The site on this short-chain flavodoxin from Aerococcaceae poses a mixed chemical problem: loops bearing aromatic and aliphatic side chains lie among many carboxylates. A binder must cover the greasy patches while accommodating the charges around them. Every structure and outcome here comes from computational prediction, with nothing measured in the laboratory.

Target sequence: MTKALIVYASLTGNTEEAAEILGEALIYYGMEAHLKSIEQADVIDFLDYDICIVGSYTYGPGTKGELPIECQEFYKDLATIDLSEKYYMVFGSGDDFYPEWCTAVDDFCYQFQKTGAREGTPSYKFNLNPEEKEIEDLYERAKILSQNILEKE

Starting binder: RRRPTDEELEERRRRILELVLRELLDDLEATLEEFRRAGPEEAARLRGELHWYQRFIRAALERLPDGDAKRYFARRFEEIERAIEAAQ

This is the structural model for those sequences.
Amino acid sequence: MTKALIVYASLTGNTEEAAEILGEALIYYGMEAHLKSIEQADVIDFLDYDICIVGSYTYGPGTKGELPIECQEFYKDLATIDLSEKYYMVFGSGDDFYPEWCTAVDDFCYQFQKTGAREGTPSYKFNLNPEEKEIEDLYERAKILSQNILEKE
Amino acid sequence: RRRPTDEELEERRRRILELVLRELLDDLEATLEEFRRAGPEEAARLRGELHWYQRFIRAALERLPDGDAKRYFARRFEEIERAIEAAQ
């Protein structure tokens, strides 16, 4: 059975809720899904999984648009690990009141590309908390991921 | 590279949350100083930024284990919140 690990950074709960929904969606499509908070995860955890997923909010109002502090060690370490033959996905919440839109998602996509992992489904950026549309979008992302993995097998 | 023990992960979690709170509180203070100097148009935008930091600090404080660090950060936050109220 294909296994996914979702590592997420969340303080106010928006990204955590999205991680939980994505986990349920992956299970719905016949995969095994495990969740870890990023401050309690290590990049080596991904070695036990077929699908490596990071969810992160973007730090700072206004023009800051930075990686959350709790992500910085994990982000740095991610560049040092070989995830060849695995898939990755990145998702994250933002606040569209600010011009720096979900830049942490882009940063993690860039970092995953250094690992040798393949993009398993398009990255997903959403505003604030997940609602009905975001649930549908996350299920669609999980469906695409399931299809890509079956085609490789 | 070896997998950290549970104890090592918990210590890292505490260290990270303290760094998160320090950065959030420093940025909140800097934003308050900017707010004090702002004209009406900028003040409206900066009020939204103050609110953003306050939300995230409250969330981070709830996650930090009870103890001296939490009491220190909570007291610092309360002082800054009083200053925000006084500046409005």

The binder's first helix runs past target Q40, E39, I69 and Y59, while its second lies against the loops carrying target L11 and P61. Each mutant is made from the incumbent, the best design so far, and compared with it. Swaps always refer to the binder.

## Mutant 1: both helices

R12Y, I16N, Y53L and A60I make predicted binding far weaker. Beforehand, binder R12 pairs with target D42, I16 rests on target E39 and E70, and Y53 hydrogen-bonds to target K64. The mutant has no reliable placement, so the damage cannot be traced.

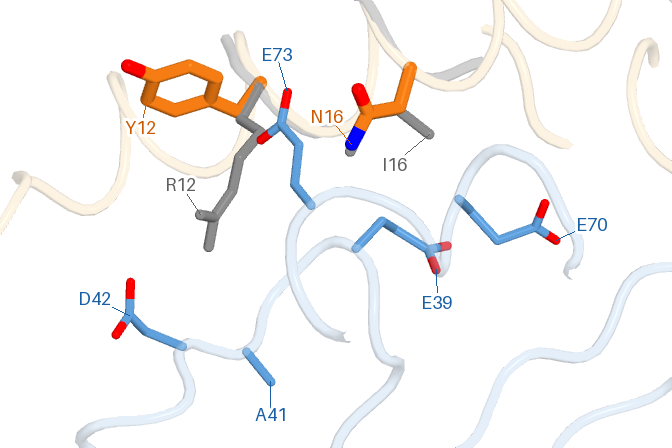
R12Y and I16N overlaid on the earlier pose near target E39, D42 and E70, with old side chains gray, new ones orange and target residues blue. The close-ups each come from a single predicted structure, whose polar contacts are dashed; the text counts only contacts that most of the models share.

## Mutant 2: along the first helix

With E10R, R12E, E23I and L24Y, predicted binding is much weaker. Binder Y24 reaches beyond target Y59 to L11, Y57 and I69, but E12 forfeits the salt bridge to target D42. An acid may be unwelcome there, or the tyrosine may crowd the interface.

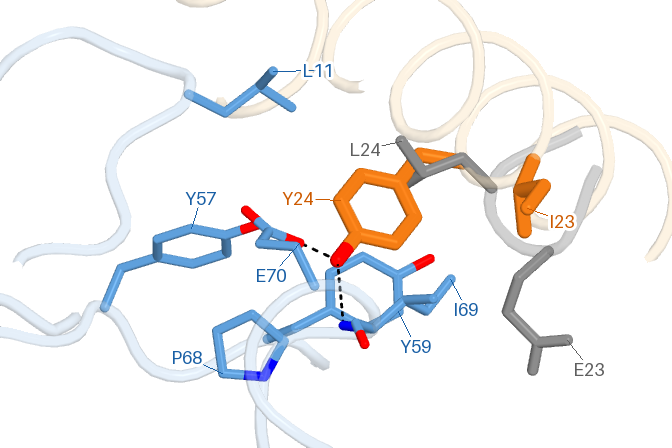
L24Y and E23I near target L11, Y57, Y59 and I69.

## Mutant 3: two arginines

R12F and R55N weaken predicted binding. Phenylalanine cannot reproduce the arginine's bonds to target A41 and D42 and finds no lasting partner. The binder shifts, with N55 meeting target L128, which blurs each swap's role.

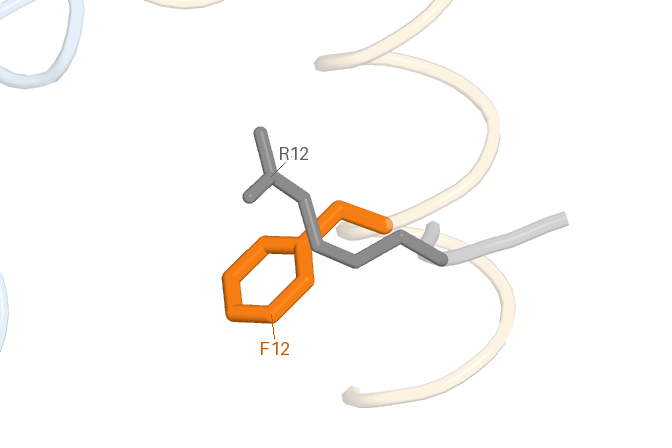
R12F, with the old binder overlaid on the new pose and no target residue close enough to draw.

## Mutant 4: aromatics toward the N-terminus

Predicted binding is weaker with R3Y and L19F. Binder R3's salt bridges to target D45 and D48 disappear, and F19 only grazes target I69, as leucine did. Lost charge pairing is a plausible cause.

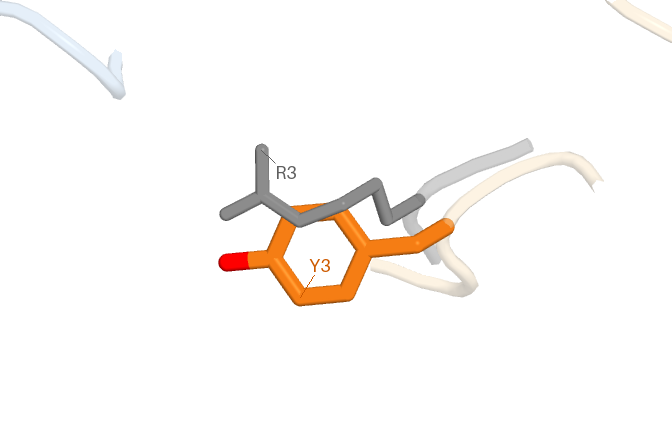
R3Y, with the old binder overlaid on the new pose and no target residue within drawing range.

## Mutant 5: rearranging charges

R12M, E23K, E49R and R63K leave predicted binding essentially unchanged. Binder K23 gains a salt bridge to target E66, while M12 loses the one to target D42, and K63 loses arginine's bonds to target S10 and E39. Gains and losses may cancel, and neither R12 nor R63 appears indispensable.

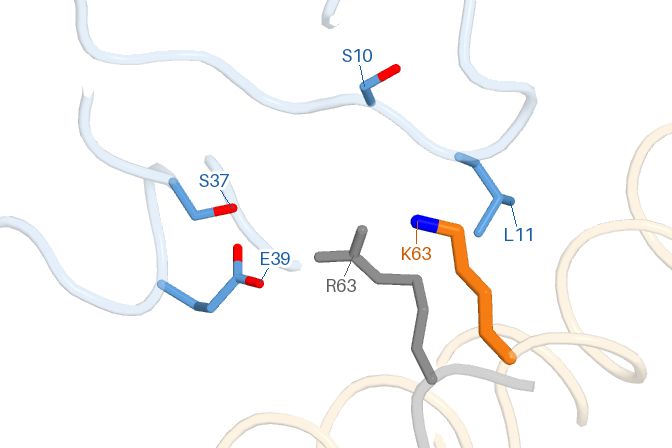
R63K near target S10, L11 and E39.

## Mutant 6: the second helix

F56I and A59M give far weaker predicted binding. Binder F56 spans target L11, T12 and Y57, whereas isoleucine reaches only L11. Binder M59 keeps target T12 but loses L11, as do neighbouring A60 and R63. A broad ring beside small residues probably fits this loop more closely.

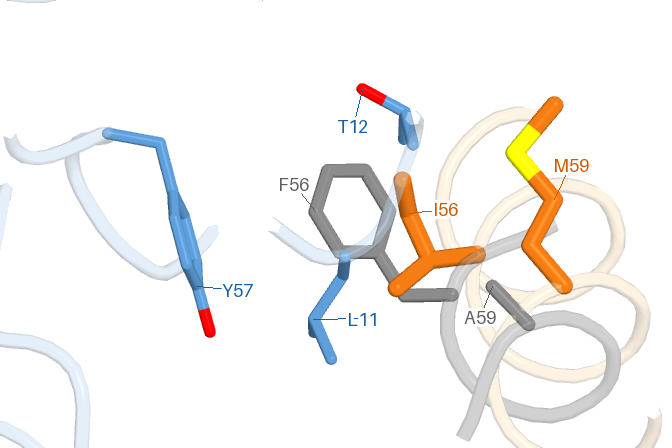
F56I and A59M near target L11, T12 and Y57.

## Mutant 7: two carboxylates

After D27W and E49V, predicted binding is much weaker. Binder D27 hydrogen-bonds to target Y59 and pairs with target K64; tryptophan merely leans on target G62. Since V49 still touches target P61, the aspartate looks like the costlier loss.

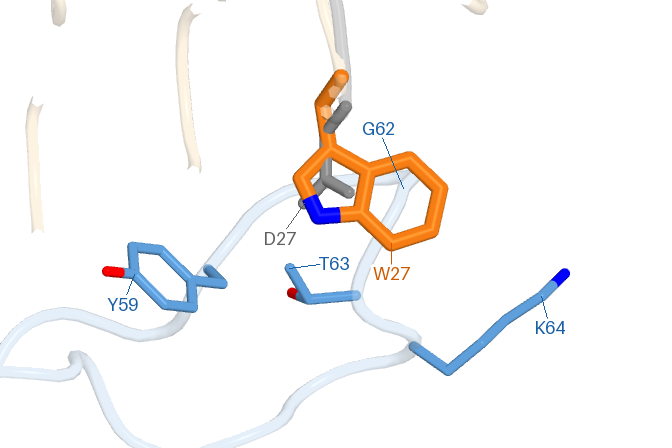
D27W near target Y59, G62 and K64.

## Mutant 8: the terminus and a glycine

R1S and G48Y make predicted binding stronger, and both are carried forward. Glycine offers only a backbone hydrogen bond to target Y98, whereas tyrosine lies against target D95, F97 and Y98 and hydrogen-bonds to D95. That fit probably outweighs the loss of binder R1's salt bridges to target D42 and D77, though neither swap is tested alone.

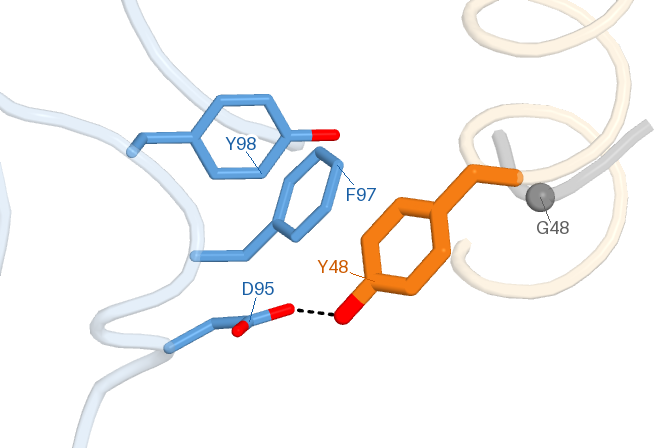
G48Y near target D95, F97 and Y98.

## Mutant 9: related side chains

R3K, D27N, E49K and F56W leave predicted binding far weaker, with no trustworthy pose. In the incumbent, binder E49 pairs with target K64 and F56 fits against target L11, T12 and Y57. Charge reversal or extra bulk could be responsible, although R49 was tolerated in mutant 5.

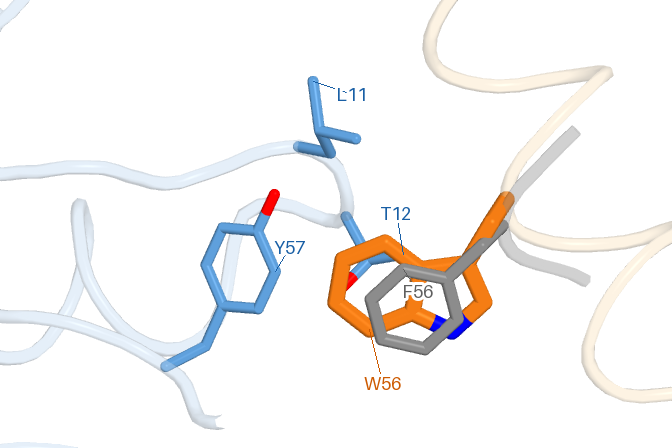
F56W near target L11, T12 and Y57.

## Mutant 10: reach and charge

Weaker predicted binding follows L9Q, L19I, E23D and E34R. Binder Q9 and I19 only skim target Q40 and I69, the shorter D23 no longer packs against target Y59 or I69, and R34 cannot keep glutamate's salt bridge to target K64. These losses may add up.

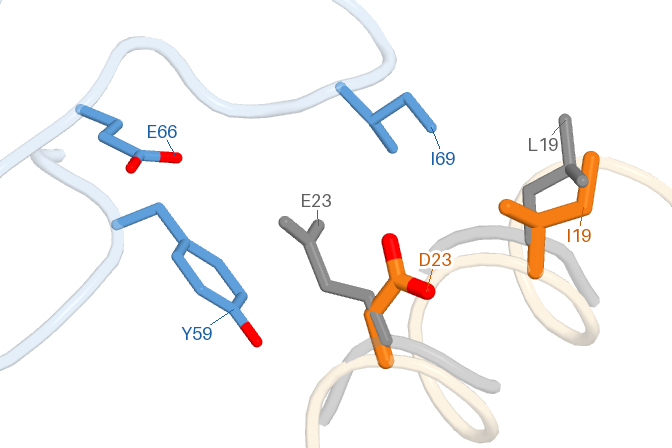
E23D and L19I near target Y59, E66 and I69.

## Mutant 11: uncharged replacements

R12Y, E23M, L24T and A59V weaken predicted binding. Binder Y12 trades a hydrogen bond to the target E39 backbone for packing, M23 loses target I69, and T24 adds a hydrogen bond to target Y59. V59 keeps target T12. These mixed changes offer no clear explanation.

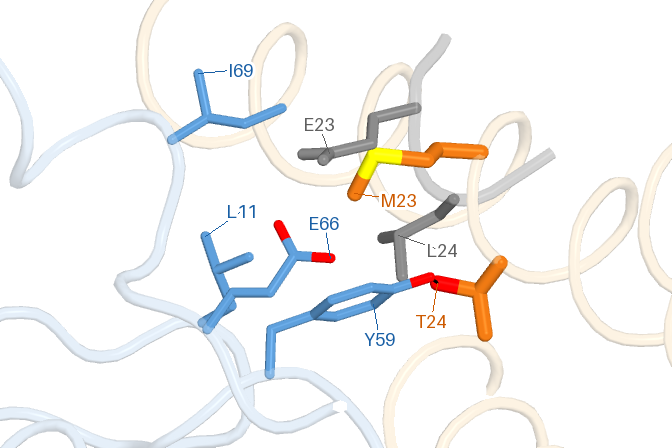
E23M and L24T near target Y59, E66 and I69.

## Mutant 12: a valine out, a valine in

With V20W and E34V, predicted binding becomes far weaker. Binder V20 touches only target I69; tryptophan also reaches target L11, Y57, Y59, P68 and E70. Yet binder E23 loses target Y59, and V34 gives up the salt bridge to target K64. The large ring may wedge its neighbours away.

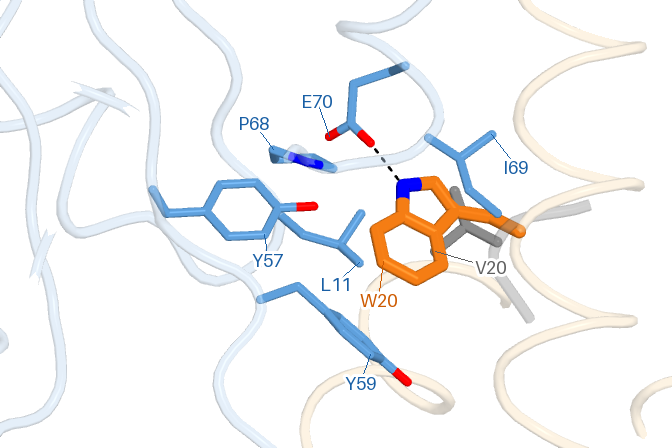
V20W near target L11, Y57, Y59, I69 and E70.

## Mutant 13: the first helix again

Predicted binding is stronger with L9I, R13Q, E23K and L24A, and this mutant becomes the incumbent. Binder E23 sat close to the like charge of target E66; lysine forms a salt bridge there while still covering target Y59 and I69. Binder A24 keeps target Y59, I9 keeps target Q40, and Q13 eases off target E39. The charge reversal is an appealing explanation, but it is never isolated and brought no net gain in mutant 5.

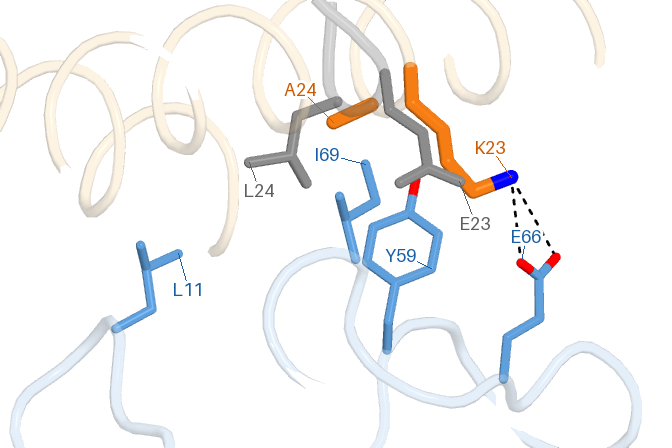
E23K and L24A near target Y59, E66 and I69.

## Mutant 14: moving a tryptophan

R12E, R45K, Y48W and W52L yield weaker predicted binding. Binder W48 retains target F97 but loses Y98 and the hydrogen bond to D95, suggesting that tyrosine's hydroxyl and shape matter. Binder L52 falls short of target Y59, and E12 loses the hydrogen bond to the target E39 backbone.

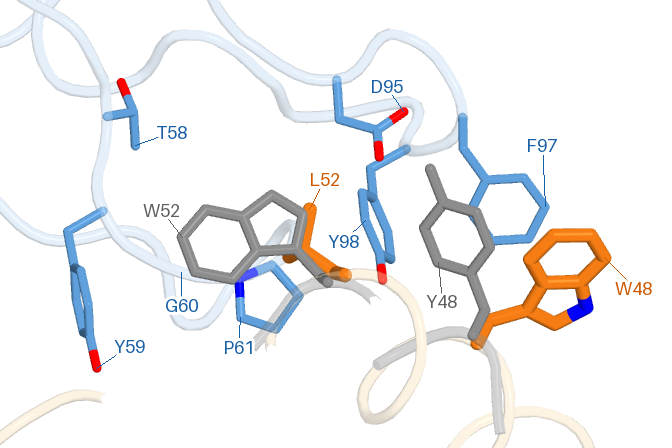
W52L and Y48W near target Y59, P61, D95, F97 and Y98.

## Mutant 15: redistributing rings

L17F, E34Q, W52I and F56K make predicted binding much weaker, and no dependable pose emerges. Binder W52 and F56 together cover target L11, Y57, Y59 and P61, so removing both rings plausibly dismantles the centre of the interface.

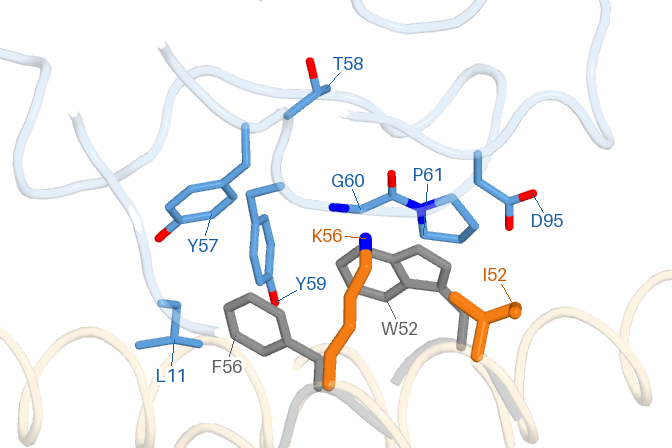
W52I and F56K overlaid on the earlier pose near target L11, Y57, Y59 and P61.

## Mutant 16: a neighbouring helical turn

E49W and W52S give far weaker predicted binding. Binder W49 reaches target G62, F97 and Y98 but abandons the salt bridge to target K64. Binder S52 hydrogen-bonds to target Y98 yet vacates the surface from target Y59 to P61. Tryptophan one turn away seems a poor substitute.

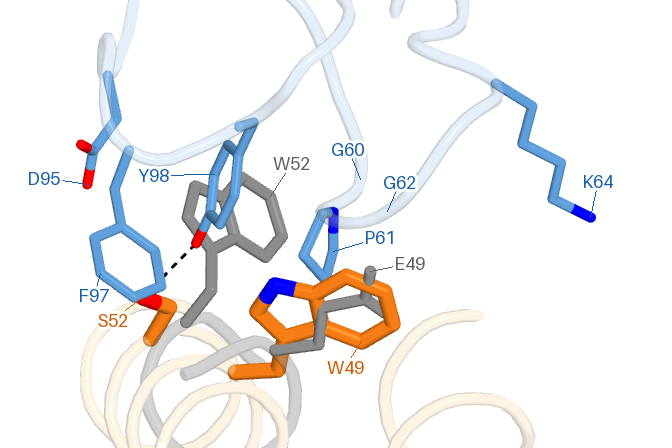
E49W and W52S near target P61, K64, F97 and Y98.

## What the predictions favor

The best design overall is mutant 13, which carries R1S, L9I, R13Q, E23K, L24A and G48Y. Its interface is confidently modelled, and its predicted binding is stronger than the starting design's.

Final binder: SRRPTDEEIEERQRRILELVLRKALDDLEATLEEFRRAGPEEAARLRYELHWYQRFIRAALERLPDGDAKRYFARRFEEIERAIEAAQ

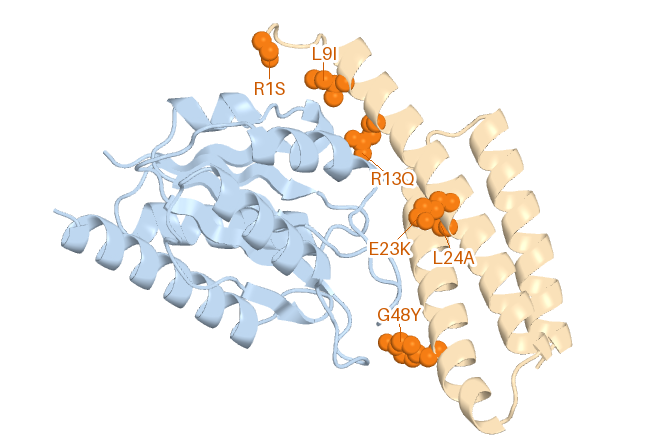
The final complex, with the target pale blue, the binder pale orange and side chains that differ from the start as orange spheres.

The predictions favor an aromatic core on the binder's second helix: Y48 against target D95, F97 and Y98, W52 across target Y59 to P61, and F56 over target L11 and Y57. Small side chains at binder positions 59 and 60 suit target T12 and L11.

Around that core, they favor polar groups matched to local partners: binder K23 for target E66, D27 for target Y59, and E34 and E49 for target K64. The terminal arginine appears dispensable.

They disfavor replacing the core rings, stripping out binder D27 or E34, and putting large aromatics at binder positions 20 or 24, where extra contacts accompanied weaker predicted binding. Because swaps always came in groups, each of these preferences remains an inference.